# Stepwise mutation of a minibinder against acylphosphatase

The target was acylphosphatase.

Target sequence: MRAHVIFEGLVQGVFFRANAQRFAQNHGLTGWVRNMPDGRVEAVFEGDEGSVDDAIEWCSNKQPHARVDRSTVDRSEPTGEYGDFSITH

Starting binder sequence: PLKIYNSLSEEQKKSFEHYAKAMGDMDPLEIETVAAIIKREPELAAPAGSTDEEFEKFYSKRAEEFSREYTRIRKELQ

Here is the predicted structure of the unmutated complex.
């Protein structure tokens, strides 16, 4: 499973990217996360479907400090192109 | 180049290190944004001598205001 996700709300300056990276690494997910110039957070999660869904749910509703008002998810076939989960810019 | 960060006092740079550890990899704009908060709004800046636990408690009480100021200042500096 591959998911491209845009998170909106109070999502920057709340350690979102570091928390997402830690969760993804602990759950065997690859991909990346970045802060967008417009104040949103963009991520790609790739891995087991259940783990990808858990990451989206956790990032949206369970991580400390962030308040996600909306997420936009586009699911697709995994590419296998990622070797880790990184913070990008 | 990192003008605001470089203008921080030694104490302010120690405070900054807590945010750097928690934020993960930051680009120069993000570094300057956090530095600006620490410099301009000391009530939002964790004390330099904080443990990780004290930092988390301090930040948790102020997280919404910190995030709003982060977003505002990041756009200002863009």
């Amino acid at each position: 499973m591959r998911a491209h996700v845009i998170f909106e709300g109070l999502v920057q300056g709340v350690f979102f990217r570091a928390n997402a990276q830690r969760f993804a690494q602990n759950h065997g997910l690859t991909g990346w996360v970045r802060n967008m110039p417009d104040g949103r957070v963009e991520a790609v999660f790739e891995g087991d479907e259940g783990s990808v869904d858990d990451a989206i749910e956790w990032c949206s509703n369970k991580q400390p400090h962030a308040r996600v008002d909306r997420s936009t998810v586009d699911r697709s076939e995994p590419t296998g192109e990622y070797g880790d989960f990184s913070i990008t810019h | 180049p990192l003008k605001i960060y470089n203008s921080l006092s030694e104490e302010q740079k120690k405070s900054f290190e807590h945010y750097a550890k928690a934020m993960g990899d930051m680009d120069p704009l993000e570094i300057e944004t956090v530095a600006a908060i620490i410099k301009r709004e000391p009530e939002l800046a964790a004390p330099a001598g904080s443990t990780d636990e004290e930092f988390e408690k301090f930040y948790s009480k102020r997280a919404e205001e910190f995030s709003r100021e982060y977003t505002r200042i990041r756009k200002e500096l863009q």

All structures and binding effects were predicted from modelled interfaces, and none was measured.

## 1. Ser67Met and Gln78Met

Together, Ser67Met and Gln78Met were expected to weaken the complex. Binder Ser67, in helix 4, had hydrogen-bonded to the backbone of target Gln12, and the binder's terminal Gln78 to that of target Pro37. Methionine side chains cannot donate such bonds, and the variant could not be placed reliably on the target. Either mutation may have been responsible, and the starting sequence remained the working design.

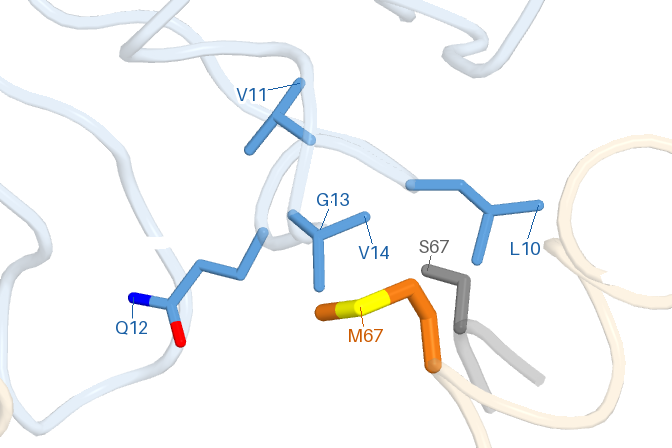
Ser67Met near target Leu10, Gln12 and Gly13, with the old side chain gray, the new one orange and target residues blue. Only one of the repeated predictions is pictured each time, with dashes for its possible hydrogen bonds; the text goes by what most predictions agree on, which may be fewer bonds.

## 2. Tyr70Leu

The Tyr70Leu variant, built from the working design, was predicted to be the weaker binder and was dropped. Tyr70, in binder helix 4, had rested against target Gln12 and Gly13, whereas leucine gave no dependable binding arrangement. A flat aromatic ring probably covers this stretch of loop better than a shorter, branched side chain.

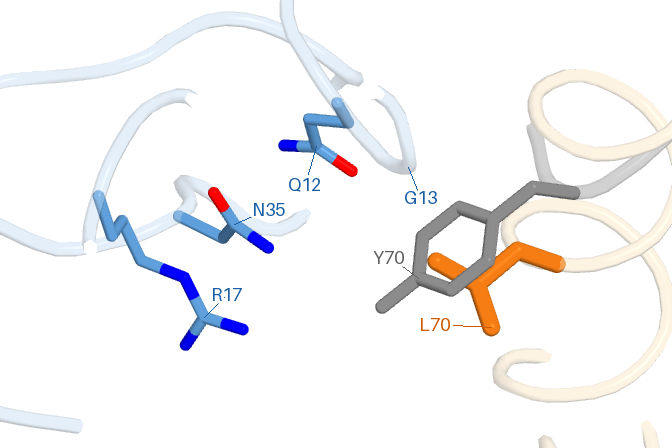
Tyr70Leu beside target Gln12, Gly13, Arg17 and Asn35.

## 3. Ala22Ile and Glu56Gln

The variant carrying Ala22Ile and Glu56Gln performed worse than the working design in the predictions and was discarded. Binder Ala22, in helix 2, had contacted target Phe15, while binder Glu56, in helix 4, had hydrogen-bonded to target His65. The new interface was uncertain. Isoleucine may have crowded the ring, or neutral glutamine may have suited the histidine less well.

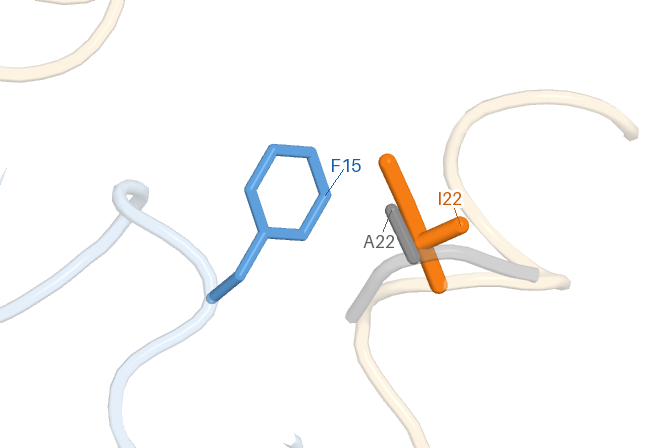
Ala22Ile next to target Phe15.

## 4. Gly24Leu

Gly24Leu was expected to leave the strength of the complex essentially unchanged. Gly24, in a binder loop, had only grazed target Ala18 and Ile87. Leucine settled against Ala18, and the backbone of binder Asp25 gained a hydrogen bond to target His89. These added contacts brought no evident benefit, and glycine was retained.

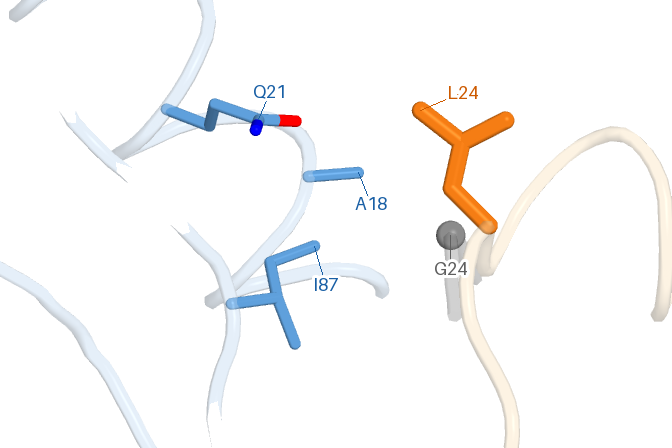
Gly24Leu with target Ala18, Gln21 and Ile87.

## 5. Phe66Tyr

Introducing Phe66Tyr gave a binder predicted to be neither stronger nor weaker, and it was not kept. In binder helix 4, tyrosine turned a marginal contact with target Gly13 into a firmer one, but binder Met23 lost its contact with the same glycine. The gain and loss may have cancelled.

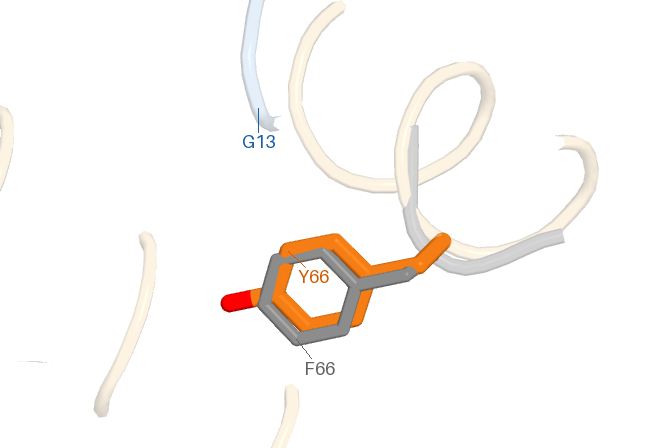
Phe66Tyr near target Gly13.

## 6. Met23Lys

The Met23Lys variant was computed to bind less well than the working design and was set aside. Met23, in binder helix 2, had lain against target Gly13 and Phe15; with lysine, no convincing complex emerged. A charged amine is probably costly to bury in this largely nonpolar patch.

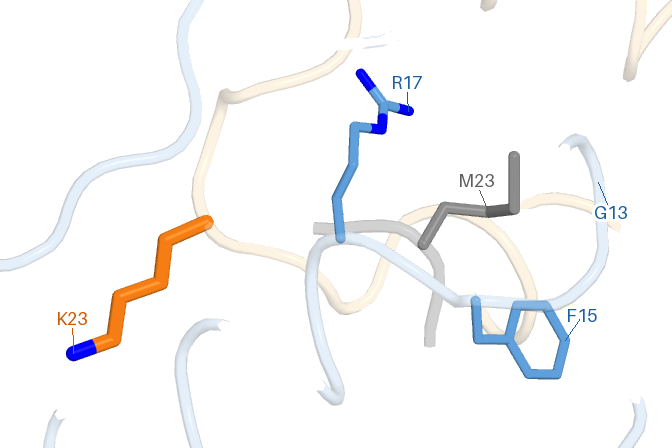
Met23Lys overlaid on the earlier design's pose, with target Gly13, Phe15 and Arg17.

## 7. Met23Ile and Thr71Ser

Met23Ile with Thr71Ser was expected to weaken the complex, and neither was retained. Binder Met23 had contacted target Gly13 and Phe15, while Thr71, in binder helix 4, had only brushed target Gln12. The variant's placement was unreliable. Isoleucine may lack the reach and flexibility of methionine, although this step did not isolate it.

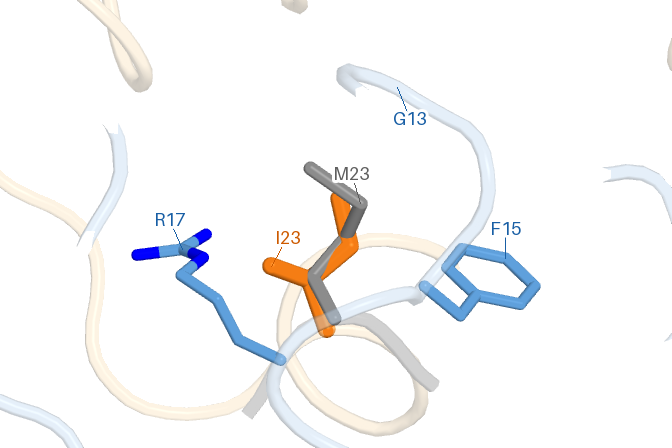
Met23Ile beside target Gly13, Phe15 and Arg17.

## 8. Ala22Ile and Ser60Pro

Built with Ala22Ile and Ser60Pro, the next variant was the weaker binder by prediction and was rejected. Binder Ala22 had met target Phe15, and binder Ser60 had lightly touched target His65, but the new contacts could not be established. Proline may have distorted helix 4. Isoleucine, shared with step 3, was also a possible cause.

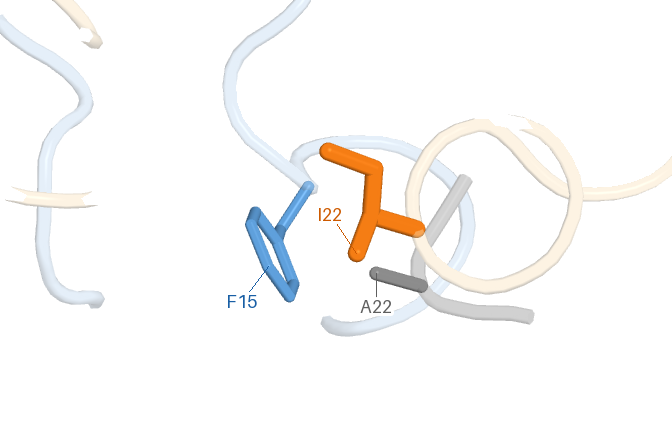
Ala22Ile and target Phe15.

## 9. Glu30Gln

Against the target, Glu30Gln was modelled as performing worse than the working design, so glutamate stayed. Glu30, in binder helix 3, had formed a salt bridge with target Arg17 and a hydrogen bond to target Asn35. Glutamine yielded no well-defined binding mode. Because it preserves size and can still hydrogen-bond, loss of the negative charge was the likely cause.

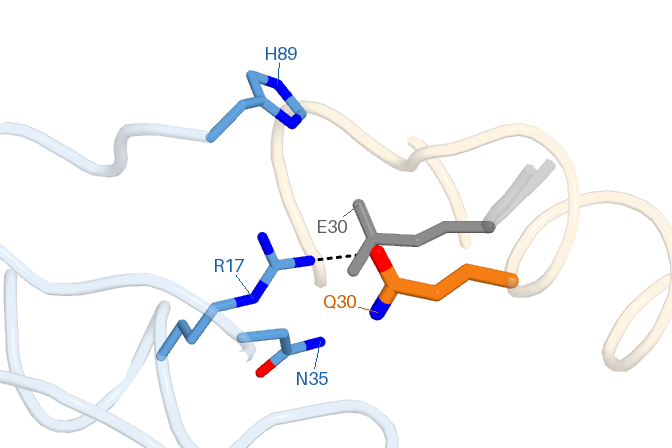
Glu30Gln with target Arg17, Asn35 and His89.

## 10. Ser60Gln and Gln78Ile

Ser60Gln and Gln78Ile were jointly expected to weaken the complex and were dropped. The variant's position on the target was unresolved. Binder Ser60 had made little contact with target His65, whereas binder Gln78 had hydrogen-bonded to the backbone of target Pro37. As in step 1, losing that bond was a plausible but untested explanation.

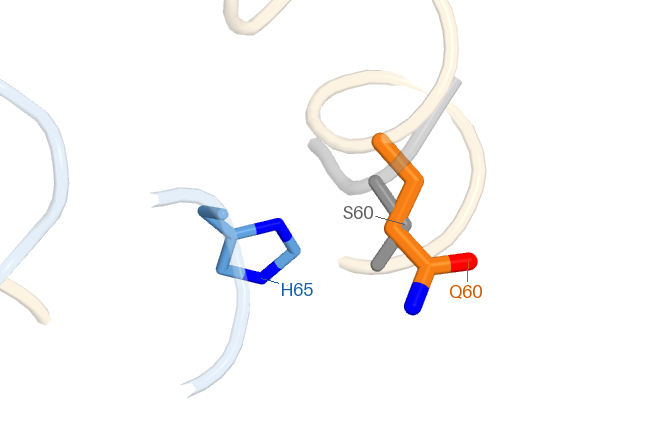
Ser60Gln near target His65.

## 11. Arg68Met

The Arg68Met variant was predicted to bind about as strongly as the working design and was not adopted. Arg68, in binder helix 4, had leaned on target Leu10 while lying close to the like-charged target Arg67. Methionine removed that charge but scarcely reached Leu10, so relief of repulsion may have been offset by poorer packing.

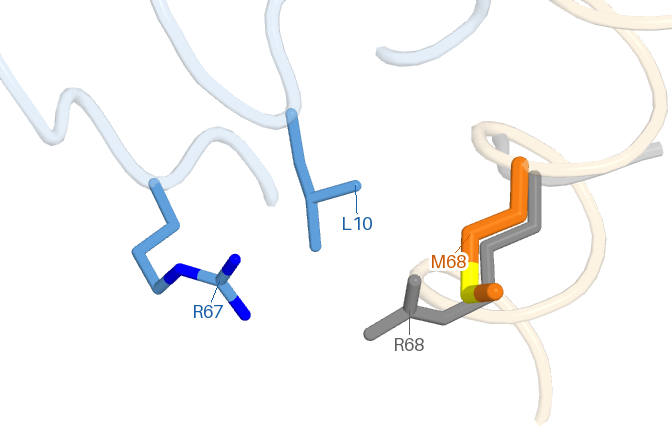
Arg68Met beside target Leu10 and Arg67.

## 12. Ala22Pro and Tyr70Phe

The variant combining Ala22Pro and Tyr70Phe outperformed the working design in the predictions and replaced it. The contact partners stayed the same: binder Pro22 met target Phe15, and binder Phe70 covered target Gln12 and Gly13. Proline may have offered a compact nonpolar surface to Phe15, while phenylalanine kept the ring that leucine had lacked and shed a hydroxyl that is potentially costly to bury. Neither mutation could be credited alone.

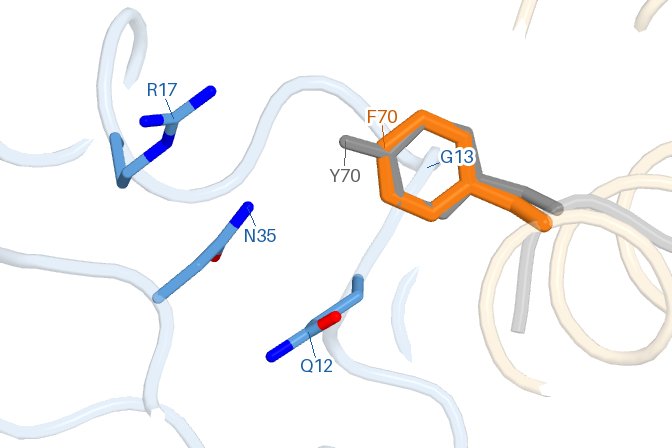
Tyr70Phe with target Gln12, Gly13, Arg17 and Asn35.

## 13. Tyr59Val and Thr71His

Tyr59Val with Thr71His was expected to weaken the complex greatly, and both were discarded. Tyr59, in binder helix 4, had contacted target Phe15 and His65 and hydrogen-bonded to the backbone of target Gly13. Binder Thr71 had only skimmed target Gln12 and Gly39. No trustworthy complex was obtained. Valine probably left the aromatic site underfilled, though the bulkier histidine may also have interfered.

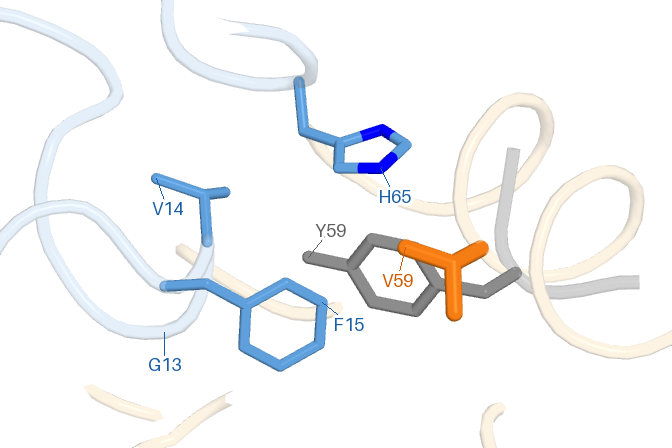
Tyr59Val among target Gly13, Val14, Phe15 and His65.

## 14. Ser50Met

Adding Ser50Met produced the stronger predicted binder, which became the working design. Neither serine nor methionine at this binder loop position made persistent contact with the target, so the contacts did not explain the gain.

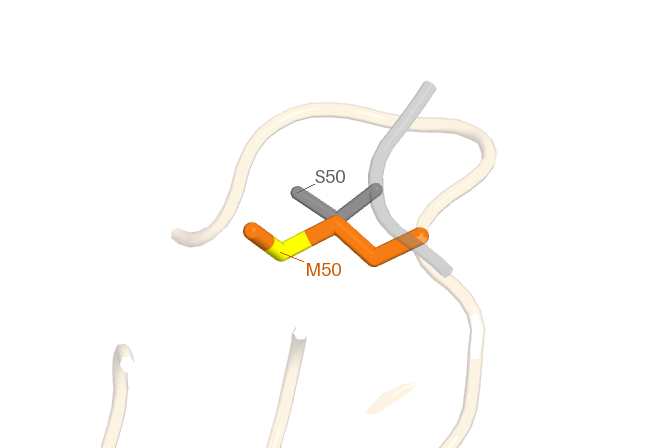
Ser50Met, with no target residue close enough to be drawn.

## 15. Arg68Ile and Phe70Gln

The variant with Arg68Ile and Phe70Gln was computed to perform far worse than the working design and was rejected. Binder Arg68 had contacted target Leu10, and binder Phe70 had lain over target Gln12 and Gly13; the new geometry was uncertain. Since position 68 had tolerated methionine and position 70 had fared poorly with leucine, loss of the ring was the likelier cause, although isoleucine could have contributed.

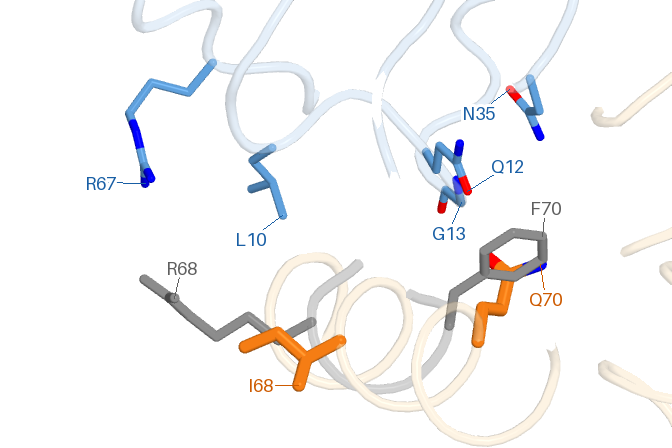
Phe70Gln and Arg68Ile near target Leu10, Gln12, Gly13 and Arg67.

## 16. Lys75Val

Lys75Val was expected to weaken the complex severely, and lysine was kept. In the working design, Lys75 of helix 4 lay along target Asp38 and hydrogen-bonded to its backbone. Valine made only a glancing contact with target Pro37. Reaching this target loop apparently called for a long side chain with a hydrogen-bond donor, and valine's low helix propensity may have added to the cost.

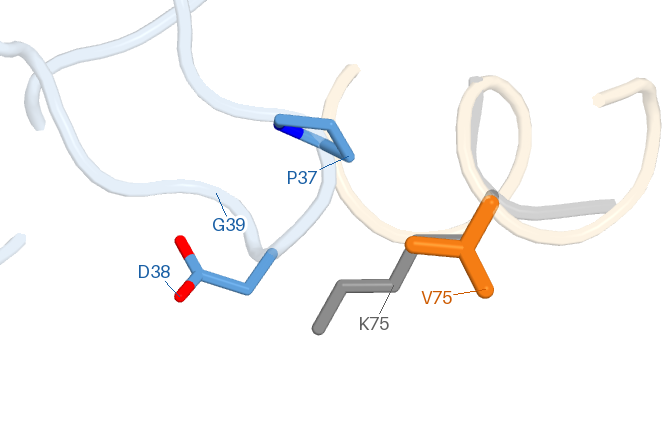
Lys75Val beside target Pro37, Asp38 and Gly39.

## 17. Tyr59Phe

The Tyr59Phe variant was predicted to be by far the stronger binder and became the working design. Removing the hydroxyl eliminated the hydrogen bond to the backbone of target Gly13, and binder Met23 also lost contact with that glycine. The ring, however, kept target Phe15 and His65 as partners and gained target Val14. Better nonpolar packing probably outweighed the lost bond.

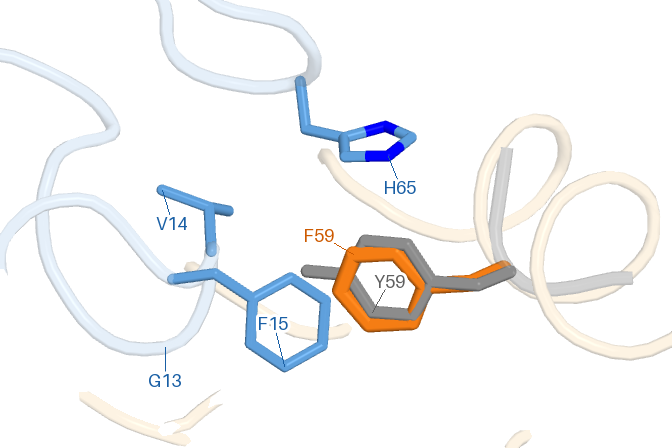
Tyr59Phe among target Gly13, Val14, Phe15 and His65.

## 18. Met23Trp and Glu30His

The variant carrying Met23Trp and Glu30His performed far worse than the working design in the predictions and was discarded. Binder Met23 had contacted target Phe15, and binder Glu30 had engaged target Arg17 and Asn35. The variant found no reliable placement. Tryptophan may have been too bulky, and histidine could not replace the negative charge, but their effects were not separated.

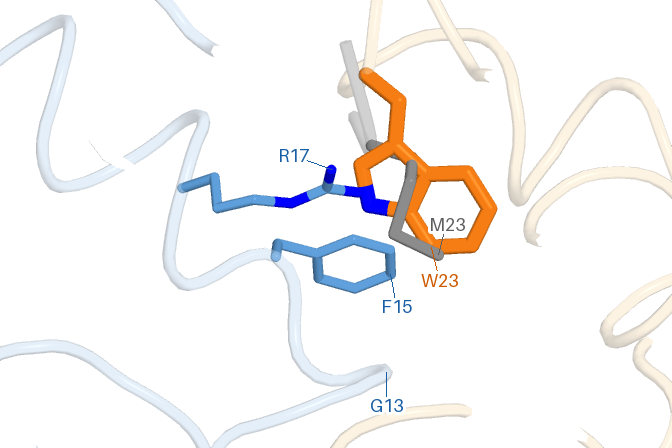
Met23Trp overlaid on the earlier design's pose, with target Gly13, Phe15 and Arg17.

## Final design and target preferences

The best design came from step 17 and carried Ala22Pro, Ser50Met, Tyr59Phe and Tyr70Phe. It was predicted to bind far better than the starting sequence, with a confidently modelled interface.

Final binder sequence: PLKIYNSLSEEQKKSFEHYAKPMGDMDPLEIETVAAIIKREPELAAPAGMTDEEFEKFFSKRAEEFSREFTRIRKELQ

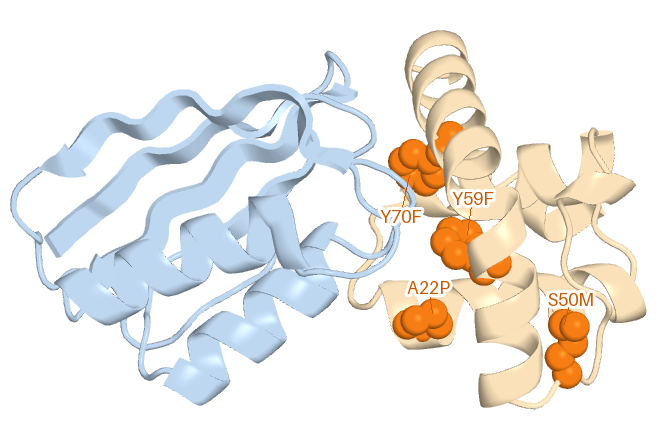
The final complex, with the target pale blue, the binder pale orange and side chains that differ from the start as orange spheres.

The predictions favored nonpolar coverage of the target loop from Gln12 to Phe15. On the binder, this meant phenylalanine at 59, an aromatic ring at 70, methionine at 23 and probably a compact residue at 22, where proline was tested only alongside Phe70. Met50 was also favored, for reasons the contacts did not reveal.

Around that patch, the predictions favored negatively charged binder Glu30 opposite target Arg17, and the long donor side chain of binder Lys75 at the backbone of target Asp38. Binder Ser67, Arg74 and Gln78 also hydrogen-bonded to the target backbone, and binder Glu56 and Glu64 paired with target His65 and Arg67, respectively, but none of these was mutated alone.

The predictions argued against removing the rings at binder positions 59 and 70, placing a positive charge at 23, neutralizing Glu30 or shortening Lys75 to valine. Extra contact at binder positions 24 and 66, or removal of the charge at 68, brought no predicted gain.